Q: Which surface of the target does this 91-residue minibinder cover? The target is a peptidoglycan binding-like domain-containing protein from Omnitrophica WOR_2 bacterium SM23_72.

Target sequence: MPGSSLPLPPAGPYKPGAIEIQTALKNAGLYTGAIDGKIGPLSRKAIIEFQKANGLQADGKVGPKTWAVLEKYLTGSPDDASSPSQKSP

Starting binder: SLFMKLLRAAKEFLAEIKAEFPGATVEVDGDILMASWKKYDLVLNIMPDQVIAPLFRTDIPPYDSDENSETFYSDNVDEIKAKVLKILRAN

This is the structural model for those sequences.
Amino acid sequence: MPGSSLPLPPAGPYKPGAIEIQTALKNAGLYTGAIDGKIGPLSRKAIIEFQKANGLQADGKVGPKTWAVLEKYLTGSPDDASSPSQKSP
Amino acid sequence: SLFMKLLRAAKEFLAEIKAEFPGATVEVDGDILMASWKKYDLVLNIMPDQVIAPLFRTDIPPYDSDENSETFYSDNVDEIKAKVLKILRAN
């Protein structure tokens, strides 16, 4: 009966801020603009390109499925599957 | 091809937006077409089998897409055009 010392915050990573989105897209090599928290056309293009490259629905929205893939780029190291035998169609 | 037909129709729609809405800007980058006018950003993402067309409100935070956008899906650009123009002309 361990105490309940691990309540997860209810405001999870599903709702990233615009700064986090732009940062992750820049680290993914798709966003070249300023990290200014303003999701304009350049940011939306980068989101769509990211979605297409990852087999996501390319609607320019960072929803739960898109964020689940995109959030790993916040660390700036996007090559977590760089082994050559990872994927084959 | 359907892709080229959709791309051609989408370019025509952007030209119509620029002609009707003073101050509108448009950009074409391969299969992603964009228009901006006042508080609206329109994207036309041309897929092989359809257009995915999110219409965003730039005055609402973008990470919550249910509040700041409505997305239209169609293999007929005229359907998307009718819906988008109805919204733009109302504002």

A: The binder lays its beta sheet across a target helix bearing Pro41, Arg44, Lys45, Ile48 and Lys52, and across the following loop, Gln57 to Lys61. A binder loop reaches toward target Lys15 and Ile39. Every structure here, and every gain, loss or tie, is a computational estimate rather than a measurement. Each trial mutates the parent sequence, meaning the best binder so far.

Q: In strand 2, binder Met34 rests against target Pro41 and Lys45. Does p.Met34Lys make a weaker binder?

A: Yes, a much weaker one is predicted. No reliable bound arrangement emerges, perhaps because a positive charge replaces a hydrophobic side chain right beside target Lys45.

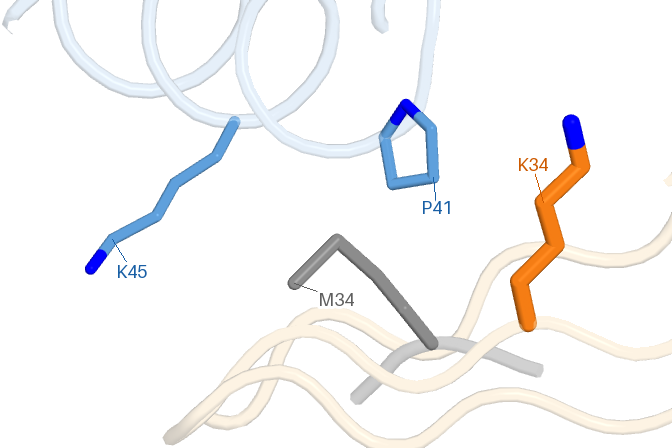
The p.Met34Lys site near target Pro41 and Lys45, with the old side chain gray, the new one orange and target residues blue. Each close-up shows one of several predicted models, with close polar atoms joined by dashes; some don't hold up in repeat predictions, and the text doesn't count them.

Q: On the same strand, binder Ile32 touches target Ile48. Is p.Ile32Ala favourable or unfavourable?

A: Strongly unfavourable, by prediction. The binder's placement again becomes uncertain. Alanine is probably too short to cover the target's hydrophobic Ile48.

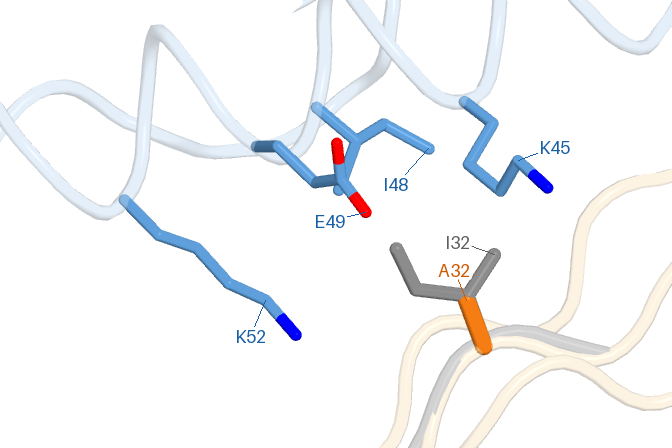
The p.Ile32Ala variant overlaid on the parent's pose, with target Lys45, Ile48, Glu49 and Lys52.

Q: Binder Asp64, in a loop, forms a salt bridge with target Lys15. Does p.Asp64Asn outperform the parent sequence?

A: No, they are predicted to perform alike. Asparagine hydrogen-bonds to target Arg44 instead, which may offset the lost charge pair. Ties are not carried forward.

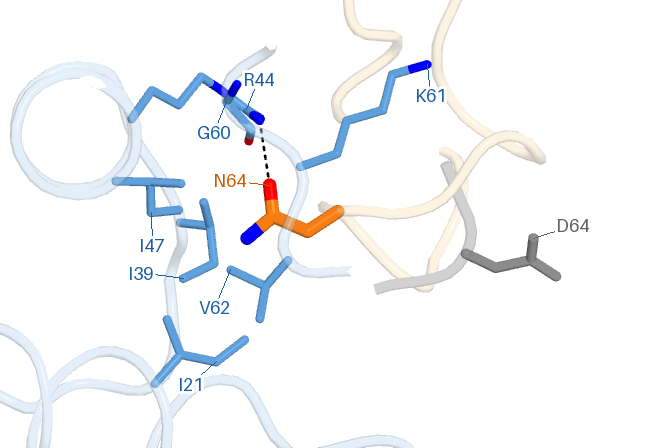
The p.Asp64Asn site near target Ile39, Arg44 and Lys61, with the parent overlaid on the variant's pose.

Q: In strand 3, binder Asp41 lies against target Pro41 and pairs with target Arg44. What would you expect p.Asp41Ala to do to binding?

A: Probably weaken it, according to the prediction. Alanine makes no lasting contact, so the cost could come from losing the charge pair, the packing or both.

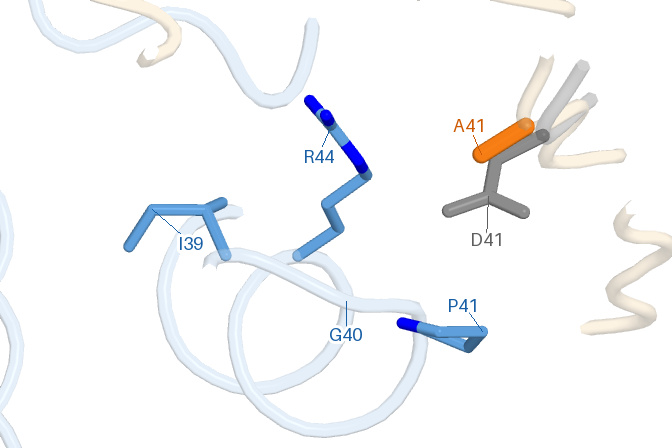
The p.Asp41Ala site with target Ile39, Pro41 and Arg44.

Q: Binder Glu27, in strand 1, has no consistent partner on the target. What is the net effect of p.Glu27Met?

A: No net effect is predicted. Methionine reaches target Pro41, and binder Met47 picks up target Lys52, but these contacts at the margins apparently add little.

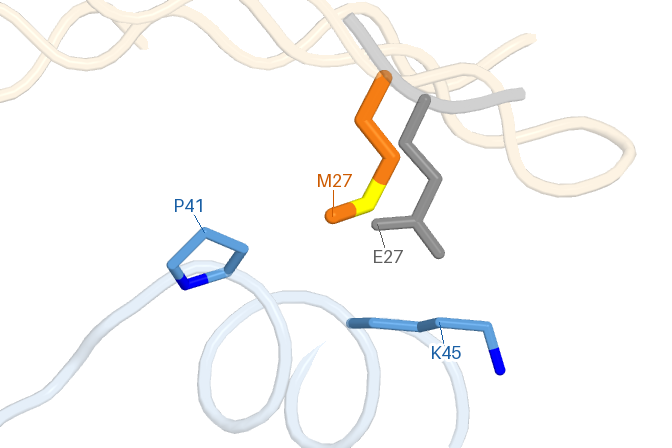
The p.Glu27Met site with target Pro41 and Lys45.

Q: Returning to binder Ile32, which sits on target Ile48, what happens to binding with p.Ile32Phe?

A: Predicted binding goes down. The ring leans on target Lys45 instead, and binder Asp29 stops packing against that lysine. Together with the alanine result, this suggests the site prefers a medium-sized aliphatic side chain.

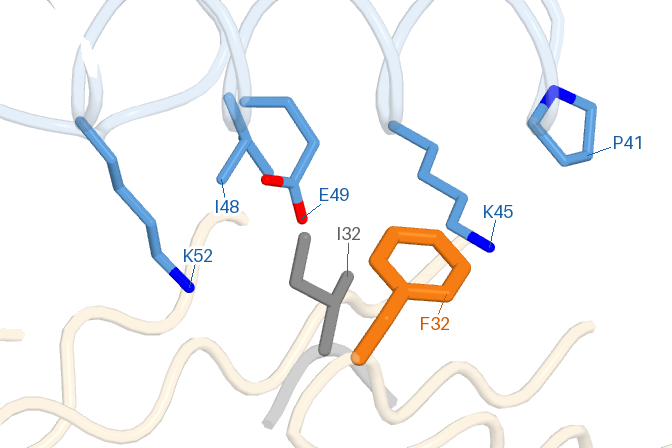
The p.Ile32Phe site with target Lys45, Ile48, Glu49 and Lys52.

Q: Binder Asp31, in a loop, makes a salt bridge to target Lys52. Is p.Asp31Met a weaker binder?

A: Yes, it is modelled as weaker. Methionine finds no stable partner, and binder Ile52 loses touch with target Ala58. The negative charge probably helps secure this end of the interface.

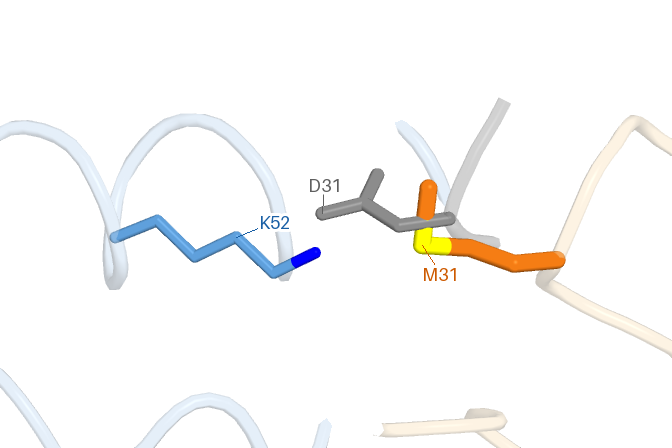
The p.Asp31Met site with target Lys52.

Q: Binder Pro62, another loop residue, rests on target Ile39. Is p.Pro62Gln favourable or unfavourable?

A: Neither; the prediction looks neutral. Glutamine forms no persistent contact, which suggests that the proline's contact is dispensable.

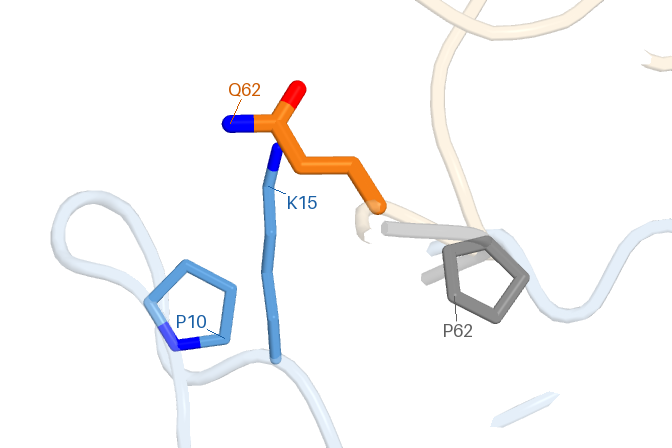
The p.Pro62Gln site near target Pro10 and Lys15, with the parent overlaid on the variant's pose.

Q: In strand 3, binder Asn45 touches target Ile48 and hydrogen-bonds to target Lys52 and the Ala58 backbone. Does p.Asn45Arg outperform the parent sequence?

A: No, it is predicted to underperform. Arginine keeps the backbone bond and lies against target Ala58 and Lys52, but brings positive charge close to that lysine. Binder Ile52 also loses target Ala58. Repulsion and crowding are both plausible causes.

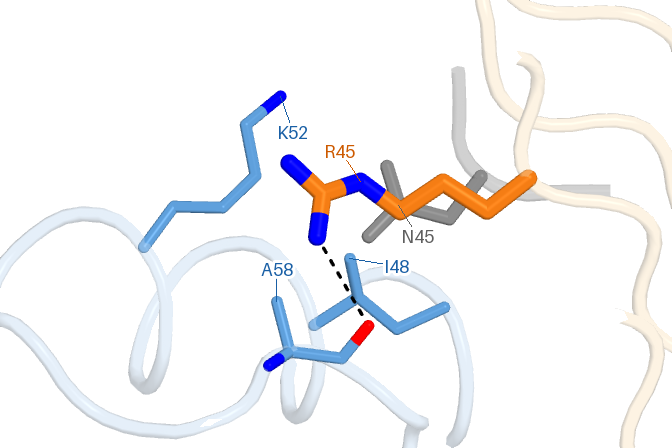
The p.Asn45Arg site with target Ile48, Lys52 and Ala58.

Q: Binder Tyr63, in a loop, only grazes target Pro16, Gly17, Ile21 and Val62. What would you expect from p.Tyr63Phe?

A: Probably nothing, as modelled. Phenylalanine brushes target Lys15 and Pro16, while binder Phe56 loses contact with target Gly60. The hydroxyl seems to contribute little in this parent sequence.

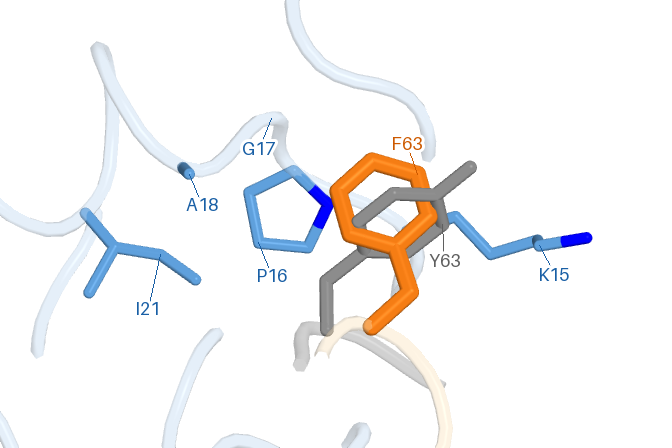
The p.Tyr63Phe site with target Lys15, Pro16, Gly17 and Ile21.

Q: Back at binder Pro62, which touches target Ile39, what is the net effect of p.Pro62Asp?

A: A net gain in predicted binding, so this becomes the parent sequence. Aspartate forms a salt bridge with target Lys15. Binder Tyr63 now hydrogen-bonds to the target's Pro16 backbone and, through its own backbone, to target Arg44, while binder Met47 meets target Lys52. Contacts from binder Val43 to target Arg44 and binder Thr71 to target Lys61 disappear. Since glutamine made no difference, the benefit probably comes from the negative charge rather than simply from removing proline.

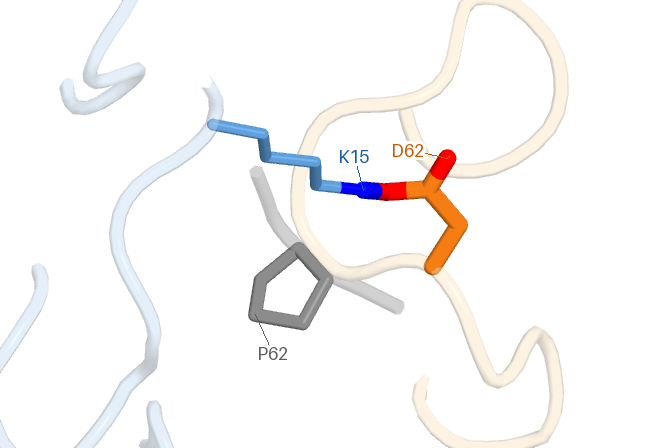
The p.Pro62Asp site near target Lys15, with the earlier binder overlaid on the variant's pose.

Q: In strand 4, binder Phe56 nestles against target Arg44, Gly60 and Lys61. What happens to binding with p.Phe56Tyr?

A: It is predicted to fall. Tyrosine stays on target Arg44 and hydrogen-bonds to the Gly60 backbone, but no longer packs against Gly60 or Lys61. The backbone bond from binder Tyr63 to target Arg44 also goes. Accommodating the hydroxyl may shift the ring out of a snug fit.

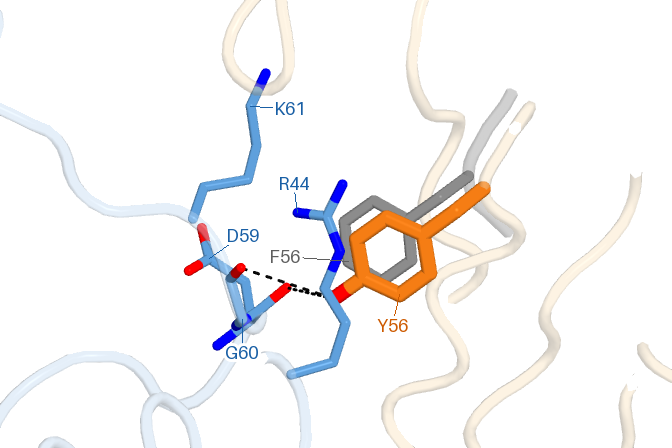
The p.Phe56Tyr site with target Arg44, Asp59, Gly60 and Lys61.

Q: On that strand, binder Ile52 contacts target Ala58 and Asp59. Does p.Ile52Met make a weaker binder?

A: Yes, far weaker in the prediction. Methionine touches the same residues, so the local contacts do not explain it. Elsewhere, binder Ile32, Met47 and Phe56 lose target Lys45, Lys52 and Lys61, respectively. Perhaps the stiffer, beta-branched isoleucine keeps the whole sheet better seated.

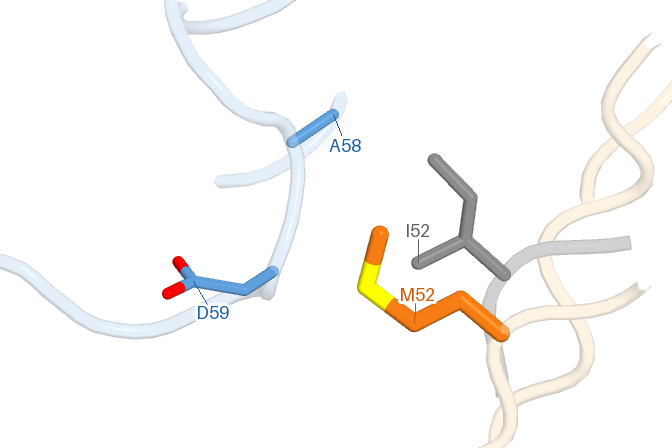
The p.Ile52Met site with target Ala58 and Asp59.

Q: Binder Ser36, in strand 2, just skims target Pro41. Is p.Ser36Val favourable or unfavourable?

A: Neither; the computed effect is neutral. Valine settles against target Pro41, while binder Met47 loses target Lys52. As at binder position 27, extra contact with this proline brings no evident benefit.

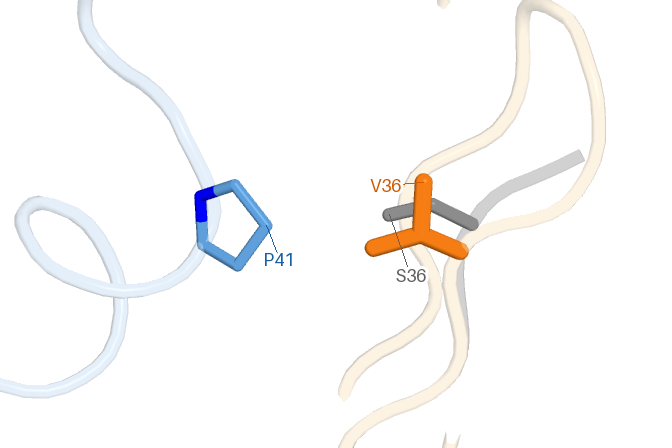
The p.Ser36Val site with target Pro41.

Q: In strand 5, binder Ser69 hydrogen-bonds to target Lys61. Does p.Ser69Trp outperform the parent sequence?

A: No, it is predicted to underperform by a wide margin. Tryptophan lies against target Lys61, but binder Phe56 loses that lysine and binder Asn68 loses its hydrogen bond to target Arg44. The bulky ring probably disrupts its neighbours as well as giving up the serine's bond.

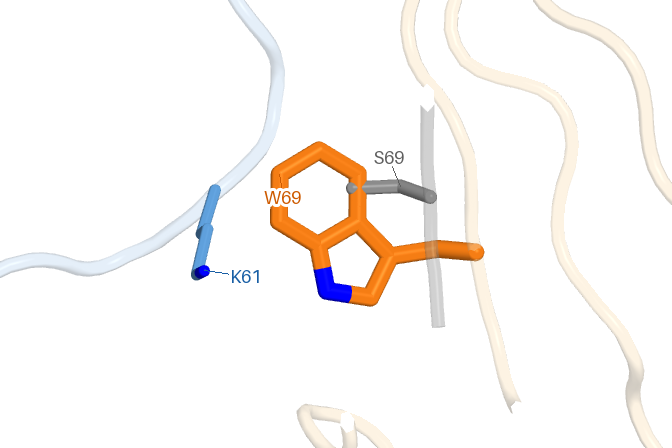
The p.Ser69Trp site with target Lys61.

Q: Binder Val43, in strand 3, touches target Ile48. What would you expect p.Val43Pro to do?

A: Weaken binding sharply, by prediction, leaving no dependable bound arrangement. Proline lacks a backbone NH for strand pairing, so it may distort the sheet that faces the target.

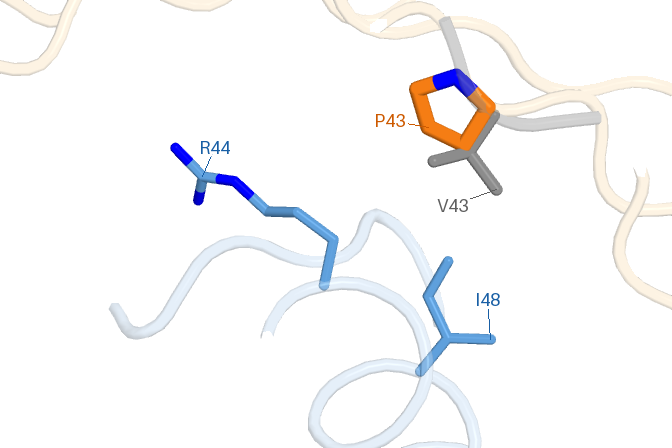
The p.Val43Pro variant overlaid on the parent's pose, with target Arg44 and Ile48.

Q: Further along that strand, binder Met47 rests on target Lys52. What is the net effect of p.Met47Lys?

A: A large net loss in predicted binding. The new lysine has no regular partner, and binder Ile32 loses target Lys45 and Glu49, although binder Glu27 gains a salt bridge to target Lys45. Repulsion from target Lys52 is a plausible cause, since the methionine's own contact comes and goes in variants that tie.

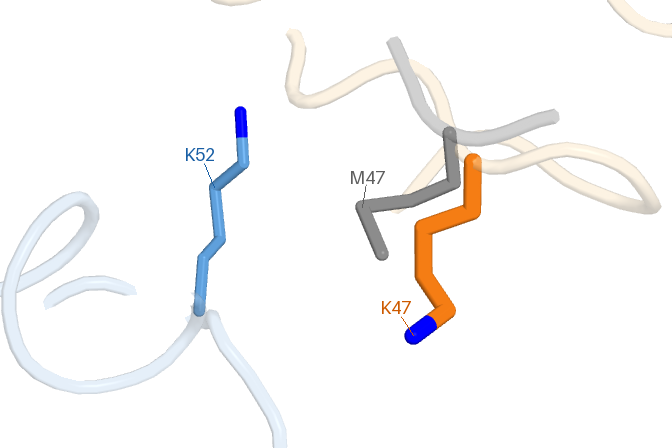
The p.Met47Lys site with target Lys52.

Q: Returning to binder Val43, which touches target Ile48, what happens to binding with p.Val43Phe?

A: Predicted binding goes up, and this becomes the parent sequence. The ring spans target Pro41, Arg44, Lys45 and Ile48. Binder Ile32 shifts from target Lys45 to Lys52, and the backbone of binder Ile46 hydrogen-bonds to that Lys52. Binder Met34 gives up target Pro41, and binder Asn45 loses its bond to target Lys52. Unlike proline, phenylalanine suits a strand, and it probably fills space that valine leaves open, lying along the hydrocarbon stems of the charged side chains.

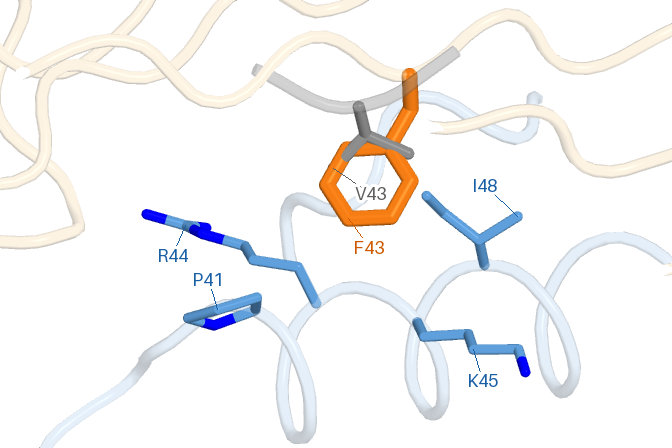
The p.Val43Phe site with target Pro41, Arg44, Lys45 and Ile48.

Q: In strand 4, binder Pro54 sits against target Asp59. Is p.Pro54Leu a weaker binder?

A: Yes, it is computed to be much weaker. Leucine keeps target Asp59 and reaches target Ile48, but binder Ile52 loses target Ala58 and Asp59, and binder Ile32 loses target Lys52. The longer side chain may prop the surfaces apart.

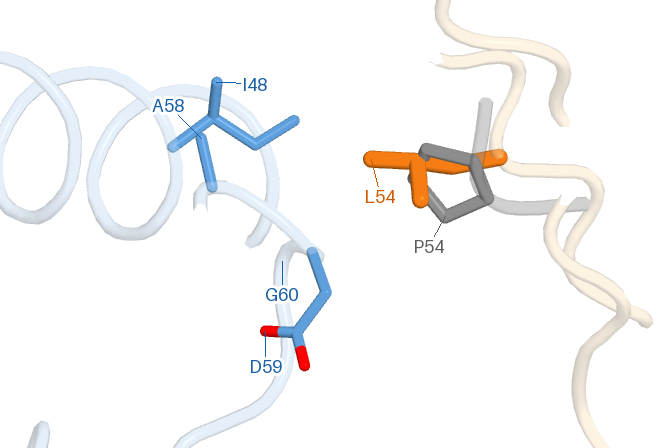
The p.Pro54Leu site with target Ile48, Ala58, Asp59 and Gly60.

Q: Which design is best overall?

A: The one carrying p.Val43Phe/p.Pro62Asp. Its predicted binding is far better than that of the starting binder, and its interface is modelled with confidence.

Final binder: SLFMKLLRAAKEFLAEIKAEFPGATVEVDGDILMASWKKYDLFLNIMPDQVIAPLFRTDIPDYDSDENSETFYSDNVDEIKAKVLKILRAN

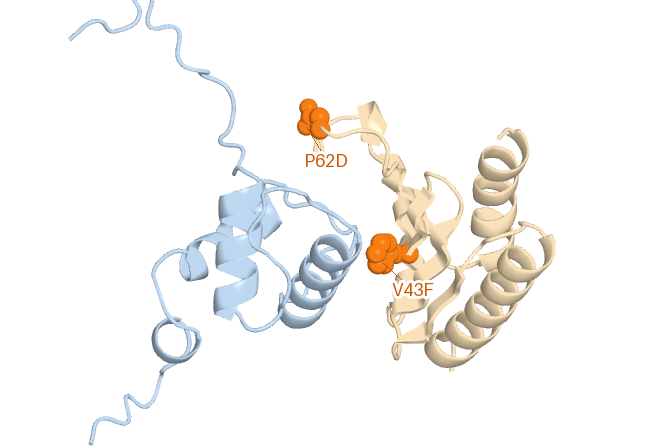
The whole final complex, with the target pale blue, the binder pale orange and the side chains changed by p.Val43Phe/p.Pro62Asp as orange spheres.

Q: What does this target want from a binder?

A: The predictions favour a closely fitted hydrophobic centre on an intact sheet. Against the target helix, that means an aromatic ring at binder position 43, isoleucine at 32, and methionine rather than lysine at 34 and 47. Against the target loop from Gln57 to Lys61, they favour keeping binder Ile52, Pro54 and Phe56, where even conservative substitutions at 52 and 56 cost predicted binding.

Around that centre, they favour aspartate at binder positions 31, 41 and 62, near the target's positive side chains, and small polar residues at 45 and 69. The Asp31 salt bridge to target Lys52 persists in the final model, whereas those of binder Asp41 and Asp62 are no longer evident, so their exact roles are less certain. Binder positions 27, 36, 63 and 64 tolerate the substitutions tried.

The predictions argue against positive charge beside target Lys45 or Lys52, proline at binder position 43, a much smaller or larger side chain at 32, and added bulk at 54 or 69. A new contact is not enough when it comes at the expense of its neighbours' fit.